# Designing a minibinder against a Methylobacterium FixH family protein

The target is a FixH family protein from Methylobacterium, possibly a single domain of it.

Target sequence: MGTGVALASSFSRGSSDPYAFELVEREVKQGYGTTILVRLVDERTGKVVPDAVLFISRIDMSPHGMAAMTAPLELQADTMPGYYRFETDLSMEGAWALTLAAKIPGHPNPIQRRLVLQAVP

The site spans strands carrying target residues V53 to R58, T99, A101, K103 and Q112, along with neighbouring loops that include A52, L73 to A77, P105 and P108 to P110. The binder is a helical protein of 80 residues.

Starting binder sequence: MNVSNLSDAELKALLRGRLMSLADIFRERPDISDDEVVRIMLRRFPEMTESEIRSVLRFYRERFGGADEETYRRIDEFVA

The predicted pose of the binder on its target:
Amino acid sequence: MGTGVALASSFSRGSSDPYAFELVEREVKQGYGTTILVRLVDERTGKVVPDAVLFISRIDMSPHGMAAMTAPLELQADTMPGYYRFETDLSMEGAWALTLAAKIPGHPNPIQRRLVLQAVP
Amino acid sequence: MNVSNLSDAELKALLRGRLMSLADIFRERPDISDDEVVRIMLRRFPEMTESEIRSVLRFYRERFGGADEETYRRIDEFVA
């Protein structure tokens, strides 16, 4: 390693963000008009993050190798800040991956997370 | 369009581009309806879904409101 090894790098792994998206219910009903409820939490405090912008929201069956099997997500008006309620149509039972990205005011990097939920009868 | 596993830089660029485009729209047409904004944004960003556009638009209206020269600086600061 050259002379740069001793430099204090700003590439620290310990600067990972403390934010998580959480599924309120990990199992949801397979079918039309199914509700998915997610919240964005600061794990340091256990409190929801009320003021982020959600700018990516997608769902597919990639856990079953079927990434082209997608479903519409319609984000509903929700009176509880920090919660995201989607209406969707899950055509098949099984595992679905929900990909979410949000930007939190004052936090340098966007938060991108992948959640797996189960569509059950 | 699959947007999984984007880098931080790619995510920032996407969000910045979307917010700057909204600012451009509102500067030109301050009284434009949400439905027309969605139509314009879908043409410009065909990889977005209508739900994603409406989420960002709702945030934009609440956080920035309209669009003036200060708004572009505020977007850059927010995304940085």

Every structure and binding outcome here is a computed prediction, with no experimental measurement behind it. Each step makes one substitution in the parent sequence, the best binder up to that point, and is compared with that parent.

## Step 1: L6Y

Binder L6, in the N-terminal loop, hydrogen-bonds through its backbone to target Q112. What does a bulkier tyrosine do here?

The variant is predicted to bind more weakly and is dropped. Y6 lies against target I56, but the bond to Q112 disappears, as do several contacts with target R58. Accommodating the ring may shift the loop.

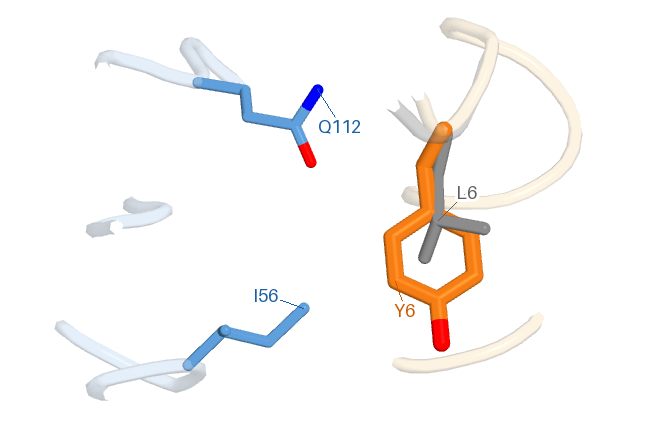
Close-up of L6Y near target I56 and Q112, with the old side chain gray, the new one orange and target residues blue. Each close-up shows one of several predicted models, with close polar atoms joined by dashes; only those that persist from model to model count as bonds in the text.

## Step 2: D8E

Binder D8, in helix 1, rests against target N109. Does it matter if the acid grows by one carbon?

Predicted binding is far weaker, so D8 stays. E8 still meets N109, but binder K12 loses its hydrogen bond to the backbone of target P108, and binder E47 and T49 leave target R58. The longer acid may unsettle helix 1, though the contacts do not fully explain so large a loss.

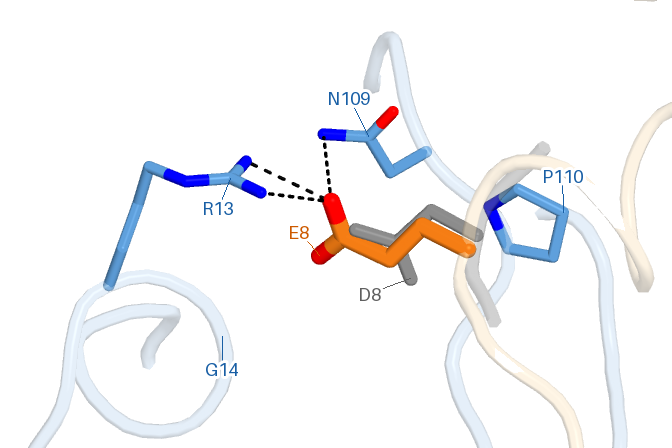
D8E with target R13, G14, N109 and P110.

## Step 3: L11Q

Binder L11, also in helix 1, nestles among target F55, P110 and Q112. How does polar glutamine compare?

This design is predicted to bind much more weakly and is discarded. Q11 keeps those neighbours and adds a hydrogen bond to Q112, while contacts with target R58 fall away. The new bond probably cannot repay the cost of placing an amide against nonpolar phenylalanine and proline rings.

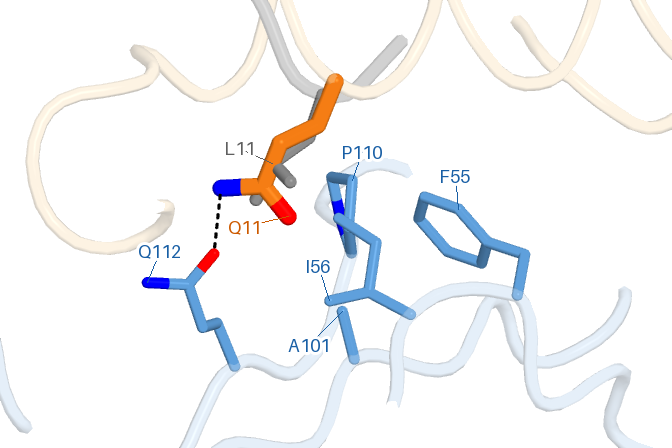
L11Q among target F55, I56, A101, P110 and Q112.

## Step 4: R58Q

The binder's own R58, in helix 3, only grazes target Q76 and A77. What follows from exchanging it for neutral glutamine?

Predicted binding is about the same, and the parent sequence stands. Q58 just brushes A77. Such a marginal contact seems to depend little on positive charge.

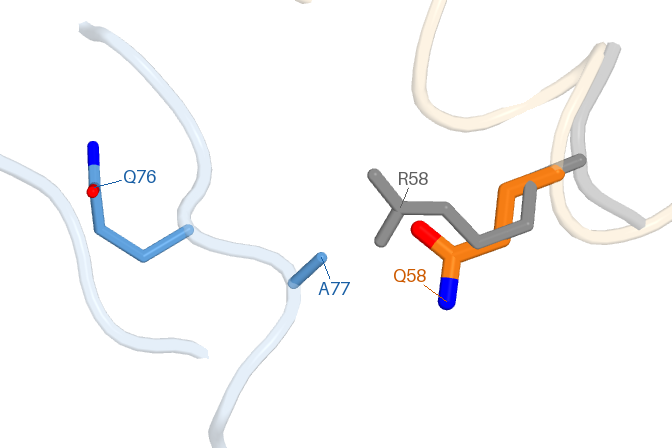
Binder R58Q beside target Q76 and A77.

## Step 5: E52Q

Binder E52, in helix 3, lies against target I56 and R58, hydrogen-bonds to the backbone of S57 and forms a salt bridge with R58. What happens with an uncharged amide of similar shape?

The binder is predicted to bind far more weakly, and E52 is retained. Q52 hydrogen-bonds to S57 but loses the salt bridge and the packing, and binder S55 loses its bond to target L54. The charge pair likely anchors this part of the interface.

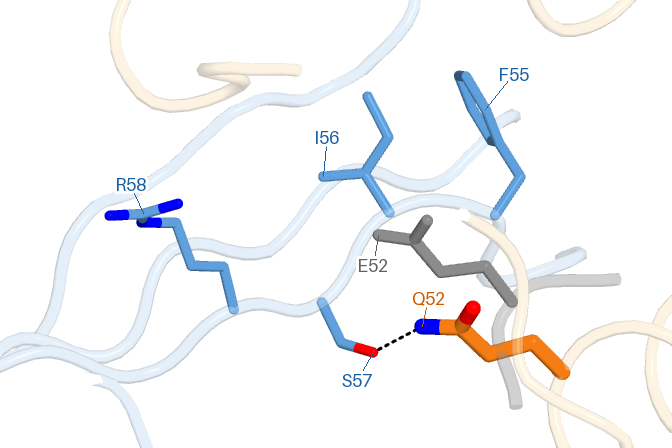
E52Q facing target F55, I56, S57 and R58.

## Step 6: S4L

Binder S4, in the N-terminal loop, makes glancing contact with target T99 and Q112. How does a larger, nonpolar leucine fare?

The prediction hardly moves, so the parent sequence is unchanged. L4 settles against T99, while binder V3, E47 and T49 lose contact with target R58. Gain and loss may cancel, or neither may matter much.

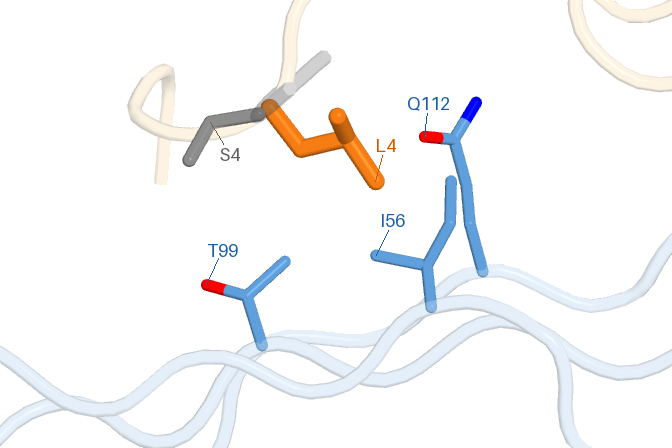
S4L near target I56, T99 and Q112.

## Step 7: E47S

Binder E47, in the loop before helix 3, uses its backbone to hydrogen-bond to target R58. Does shortening the side chain to serine make a difference?

Much weaker binding is predicted, and the substitution is rejected. S47 has no lasting contact with the target, and binder T49 and E52 also part from R58, breaking the salt bridge. A side chain can influence where its backbone sits, and serine may let this loop adopt another shape.

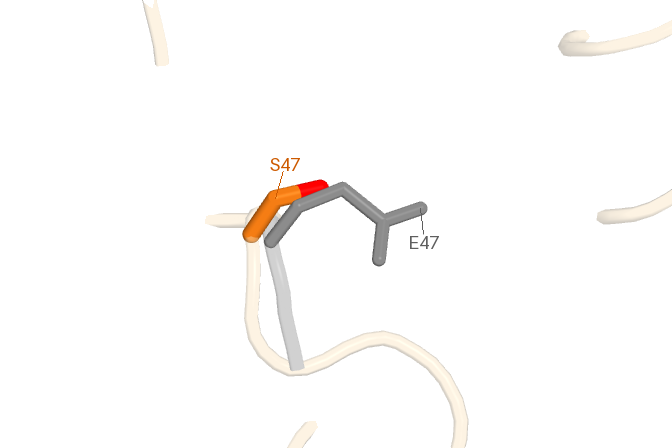
E47S, with no target residue near enough to be drawn.

## Step 8: D8Y

Binder D8 still sits against target N109. What is the effect of an aromatic tyrosine in its place?

The variant is predicted to bind more tightly and becomes the parent sequence. Y8 touches the same N109, so no new partner explains the gain. A broad, neutral ring plausibly covers this target loop better than either aspartate or glutamate.

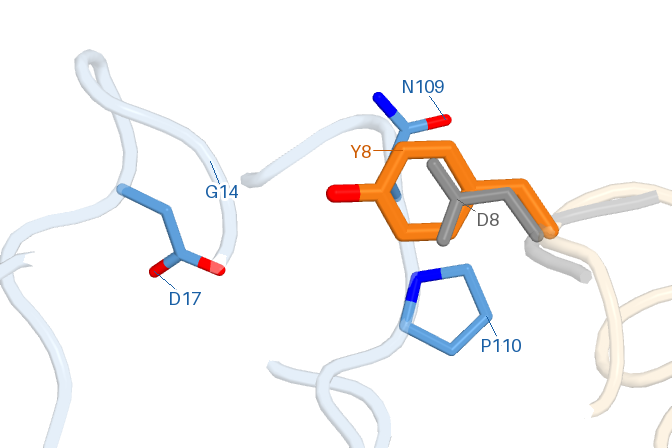
D8Y with target G14, D17, N109 and P110.

## Step 9: S4T

In this parent, binder S4 only skims target Q112. What does threonine's extra methyl group change?

The design is predicted to bind more weakly, so S4 remains. T4 reaches target T99, while binder E47 and T49 lose target R58. Leucine made similar exchanges without a penalty, so these contacts do not explain the result. Threonine's branching next to the backbone might constrain the loop.

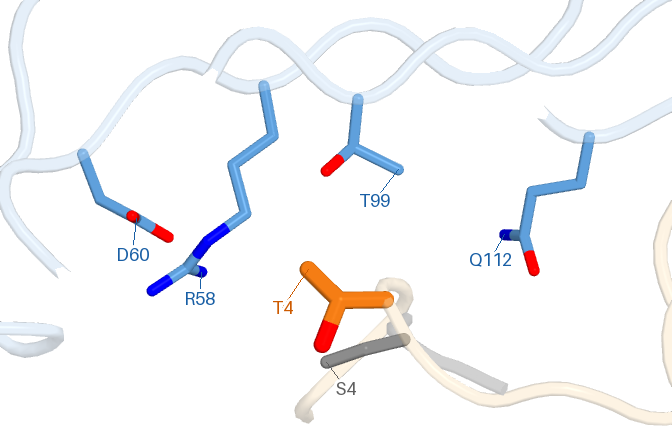
S4T near target R58, D60, T99 and Q112.

## Step 10: F78D

Binder F78, in helix 4, lies against target V53, K103 and P105, and its backbone hydrogen-bonds to K103. With that lysine nearby, how does aspartate compare?

Predicted binding weakens drastically, and F78 is kept. The variant cannot be placed on the target with confidence, so its contacts are unknown. The ring probably covers a nonpolar patch formed by valine, proline and the lysine's hydrocarbon stem, which a small charged group would suit poorly.

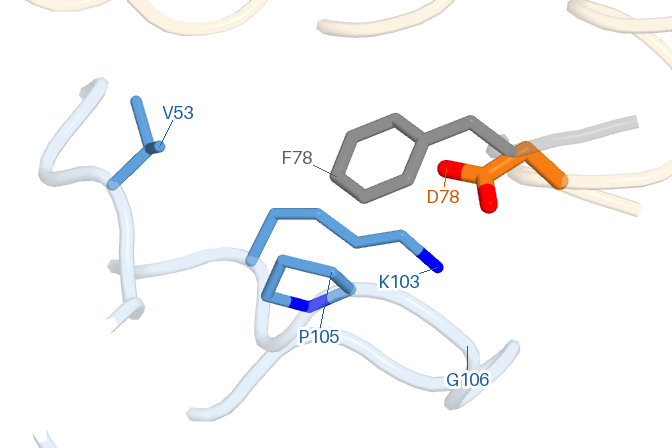
F78D beside target V53, K103, P105 and G106.

## Step 11: R18M

Binder R18, in helix 1, hydrogen-bonds to the backbone of target F55 and sits close to the similarly charged target R58. What comes of substituting methionine?

Tighter binding is predicted, and R18M joins D8Y in the parent sequence. M18 gives up the hydrogen bond and nestles against F55. Binder S51 gains a bond to the backbone of target L73, while binder T49 leaves R58. Nonpolar packing and relief from charge repulsion may both contribute, and this substitution cannot separate them.

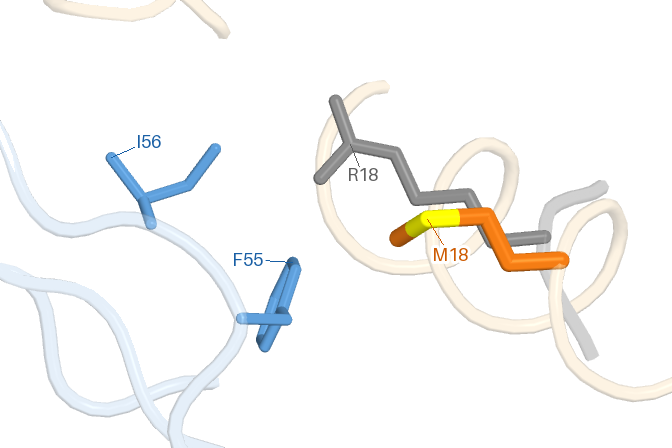
R18M next to target F55 and I56.

## Step 12: D68I

Binder D68 lies in the loop after helix 3, without a consistent partner on the target. What does hydrophobic isoleucine do there?

Predicted binding stays about level, and the substitution is not adopted. I68 finds no partner either, although binder V56 loses touch with target V53. A nonpolar side chain presumably offers little with no target surface to cover.

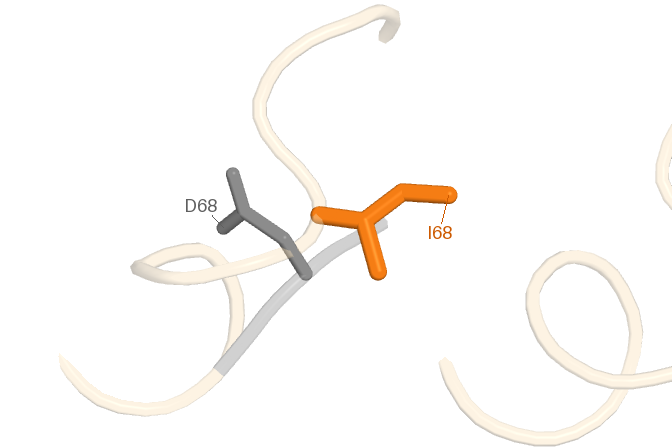
D68I, with no target residue within drawing range.

## Step 13: A67G

Neighbouring binder A67 also makes no sustained contact with the target. Does flexible glycine alter anything?

The variant is predicted to bind about as tightly as its parent, which stays in place. G67 remains clear of the target, and this loop appears to tolerate the added freedom.

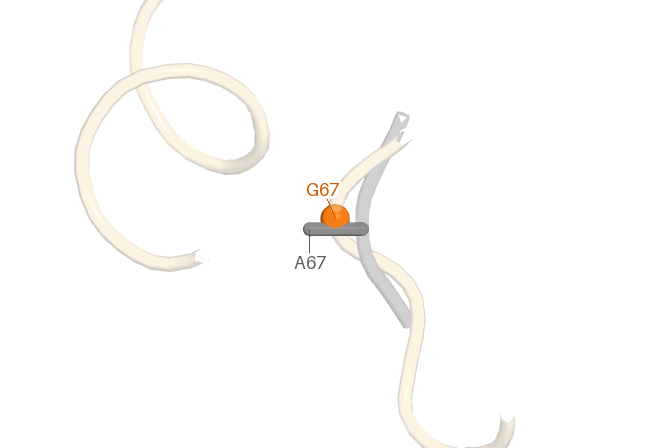
A67G, with no target residue close enough to show.

## Step 14: E47M

Binder E47 still bonds through its backbone to target R58. How does long, uncharged methionine perform?

There is little change in predicted binding, so E47 stays. M47 preserves the backbone bond, and binder S4 gains one to target Q112. Together with E47S, this suggests that the charge is dispensable and that a longer side chain helps keep the loop in position.

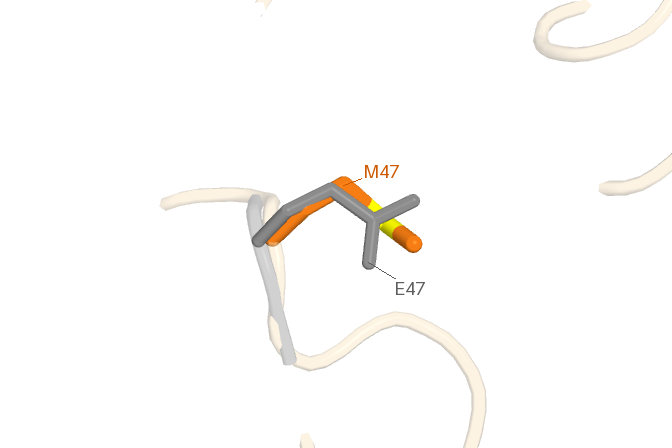
E47M, with no target residue nearby to draw.

## Step 15: F26L

Binder F26, in helix 1, does not regularly touch the target. What happens when its ring becomes a smaller leucine?

Binding is predicted to be much the same, and the parent sequence is retained. L26 also stays out of the interface, and it probably supplies enough nonpolar bulk for any role within the binder.

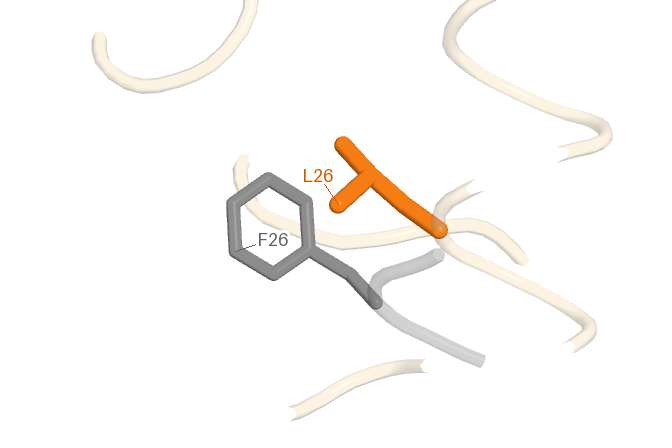
F26L, with no target residue near enough to appear.

## Step 16: E52Q

Binder E52 now touches target F55 as well as I56, with its bond to S57 and salt bridge to R58 intact. How does glutamine fare in a parent carrying Y8 and M18?

Once again, the variant is predicted to bind far more weakly and is dropped. Q52 keeps only the hydrogen bond to the S57 backbone. Binder E47 loses target R58, Y8 loses P110, and V56 loses V53. The same result in both backgrounds strengthens the inference that the negative charge matters.

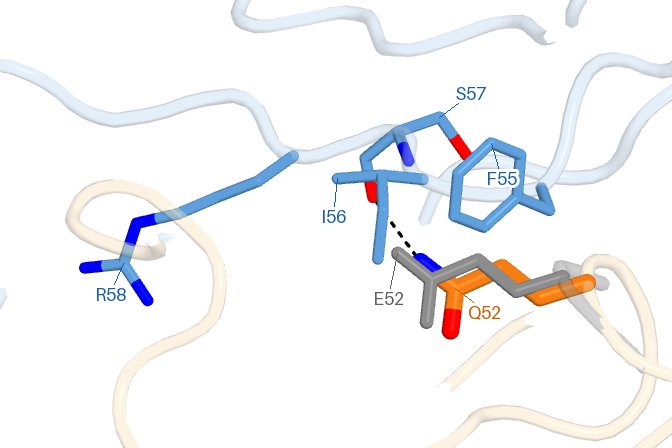
E52Q in the updated parent, with target F55, I56, S57 and R58.

## Step 17: R63Y

Binder R63, in helix 3, makes only slight contact with target P105. What does a tyrosine ring do beside that proline?

Predicted binding is essentially unchanged, so R63 remains. Y63 does lie against P105, and binder T49 regains target R58. The added packing may be too peripheral to count.

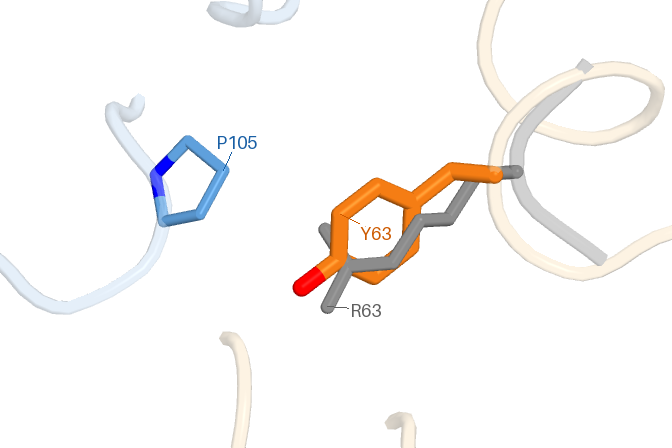
R63Y beside target P105.

## Step 18: Y8F

Binder Y8 now rests on target N109 and P110. Does removing its hydroxyl group matter?

The two versions are predicted to bind about equally well, and tyrosine stays. F8 touches the same residues, which suggests that the aromatic ring provides the benefit at this position.

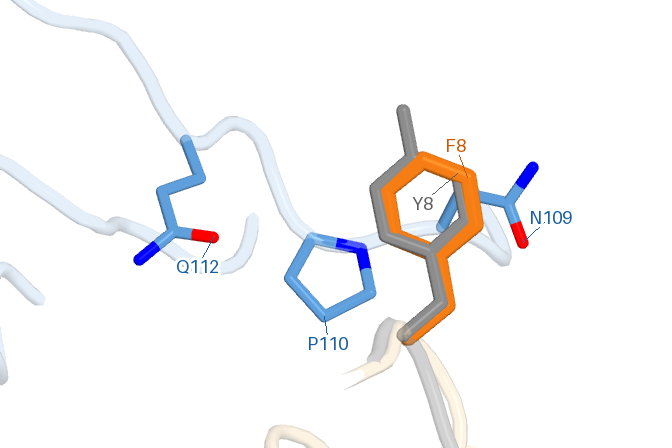
Y8F with target N109, P110 and Q112.

## Step 19: S4E

Binder S4 lightly brushes target T99 and Q112. What does a negatively charged glutamate do here?

No clear change in binding is predicted, and S4 is kept. E4 lies against T99 but also approaches the negative target D60, while binder R58 picks up target L75. Repulsion may offset the packing, although reaching T99 brought no benefit with leucine or threonine either.

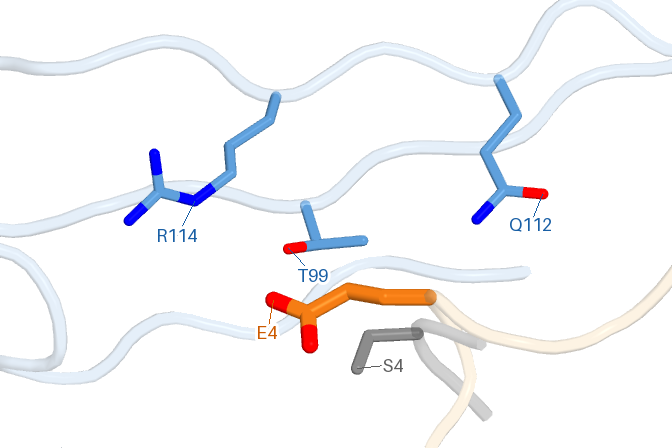
S4E near target T99, Q112 and R114.

## The resulting design

The best design carries D8Y and R18M. It is predicted to bind far more tightly than the starting binder, with a confidently modelled interface.

Final binder sequence: MNVSNLSYAELKALLRGMLMSLADIFRERPDISDDEVVRIMLRRFPEMTESEIRSVLRFYRERFGGADEETYRRIDEFVA

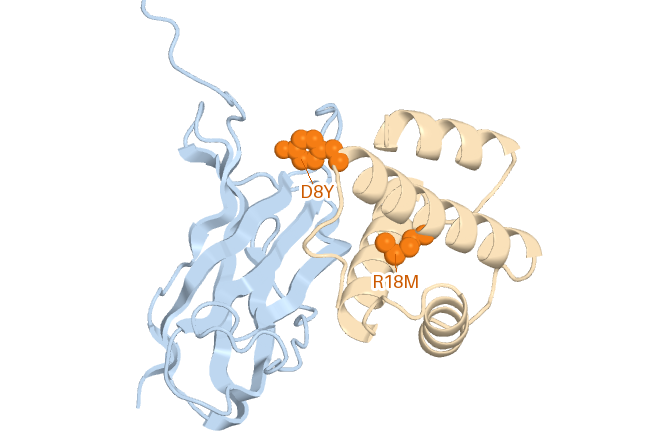
The final complex, with the target pale blue, the binder pale orange and the side chains that differ from the start as orange spheres.

## What this target wants from a binder

The predictions favor nonpolar coverage of the surface around target V53, F55 and P110. Binder position 8 does best with an aromatic ring against N109 and P110, position 11 with leucine among F55, P110 and Q112, and position 18 with methionine against F55. Phenylalanine at binder position 78 covers target V53, K103 and P105. Binder V3, L15, V56 and F59 extend this packing, though they were not varied.

On the polar side, the predictions favor glutamate at binder position 52 to pair with target R58, supported by a long side chain at position 47 whose backbone bonds to the same arginine. Binder K12, S51 and S55 add hydrogen bonds to the target backbone, and their importance is untested.

The changes to avoid, by these predictions, are neutralizing binder E52, shrinking position 47 to serine, and placing glutamine at 11 or an acid at 8 or 78. Arginine at 18, near target R58, is also disfavored, as are tyrosine at 6 and threonine at 4. The substitutions tried at binder positions 26, 58, 63, 67 and 68 make little predicted difference, even when they add a contact.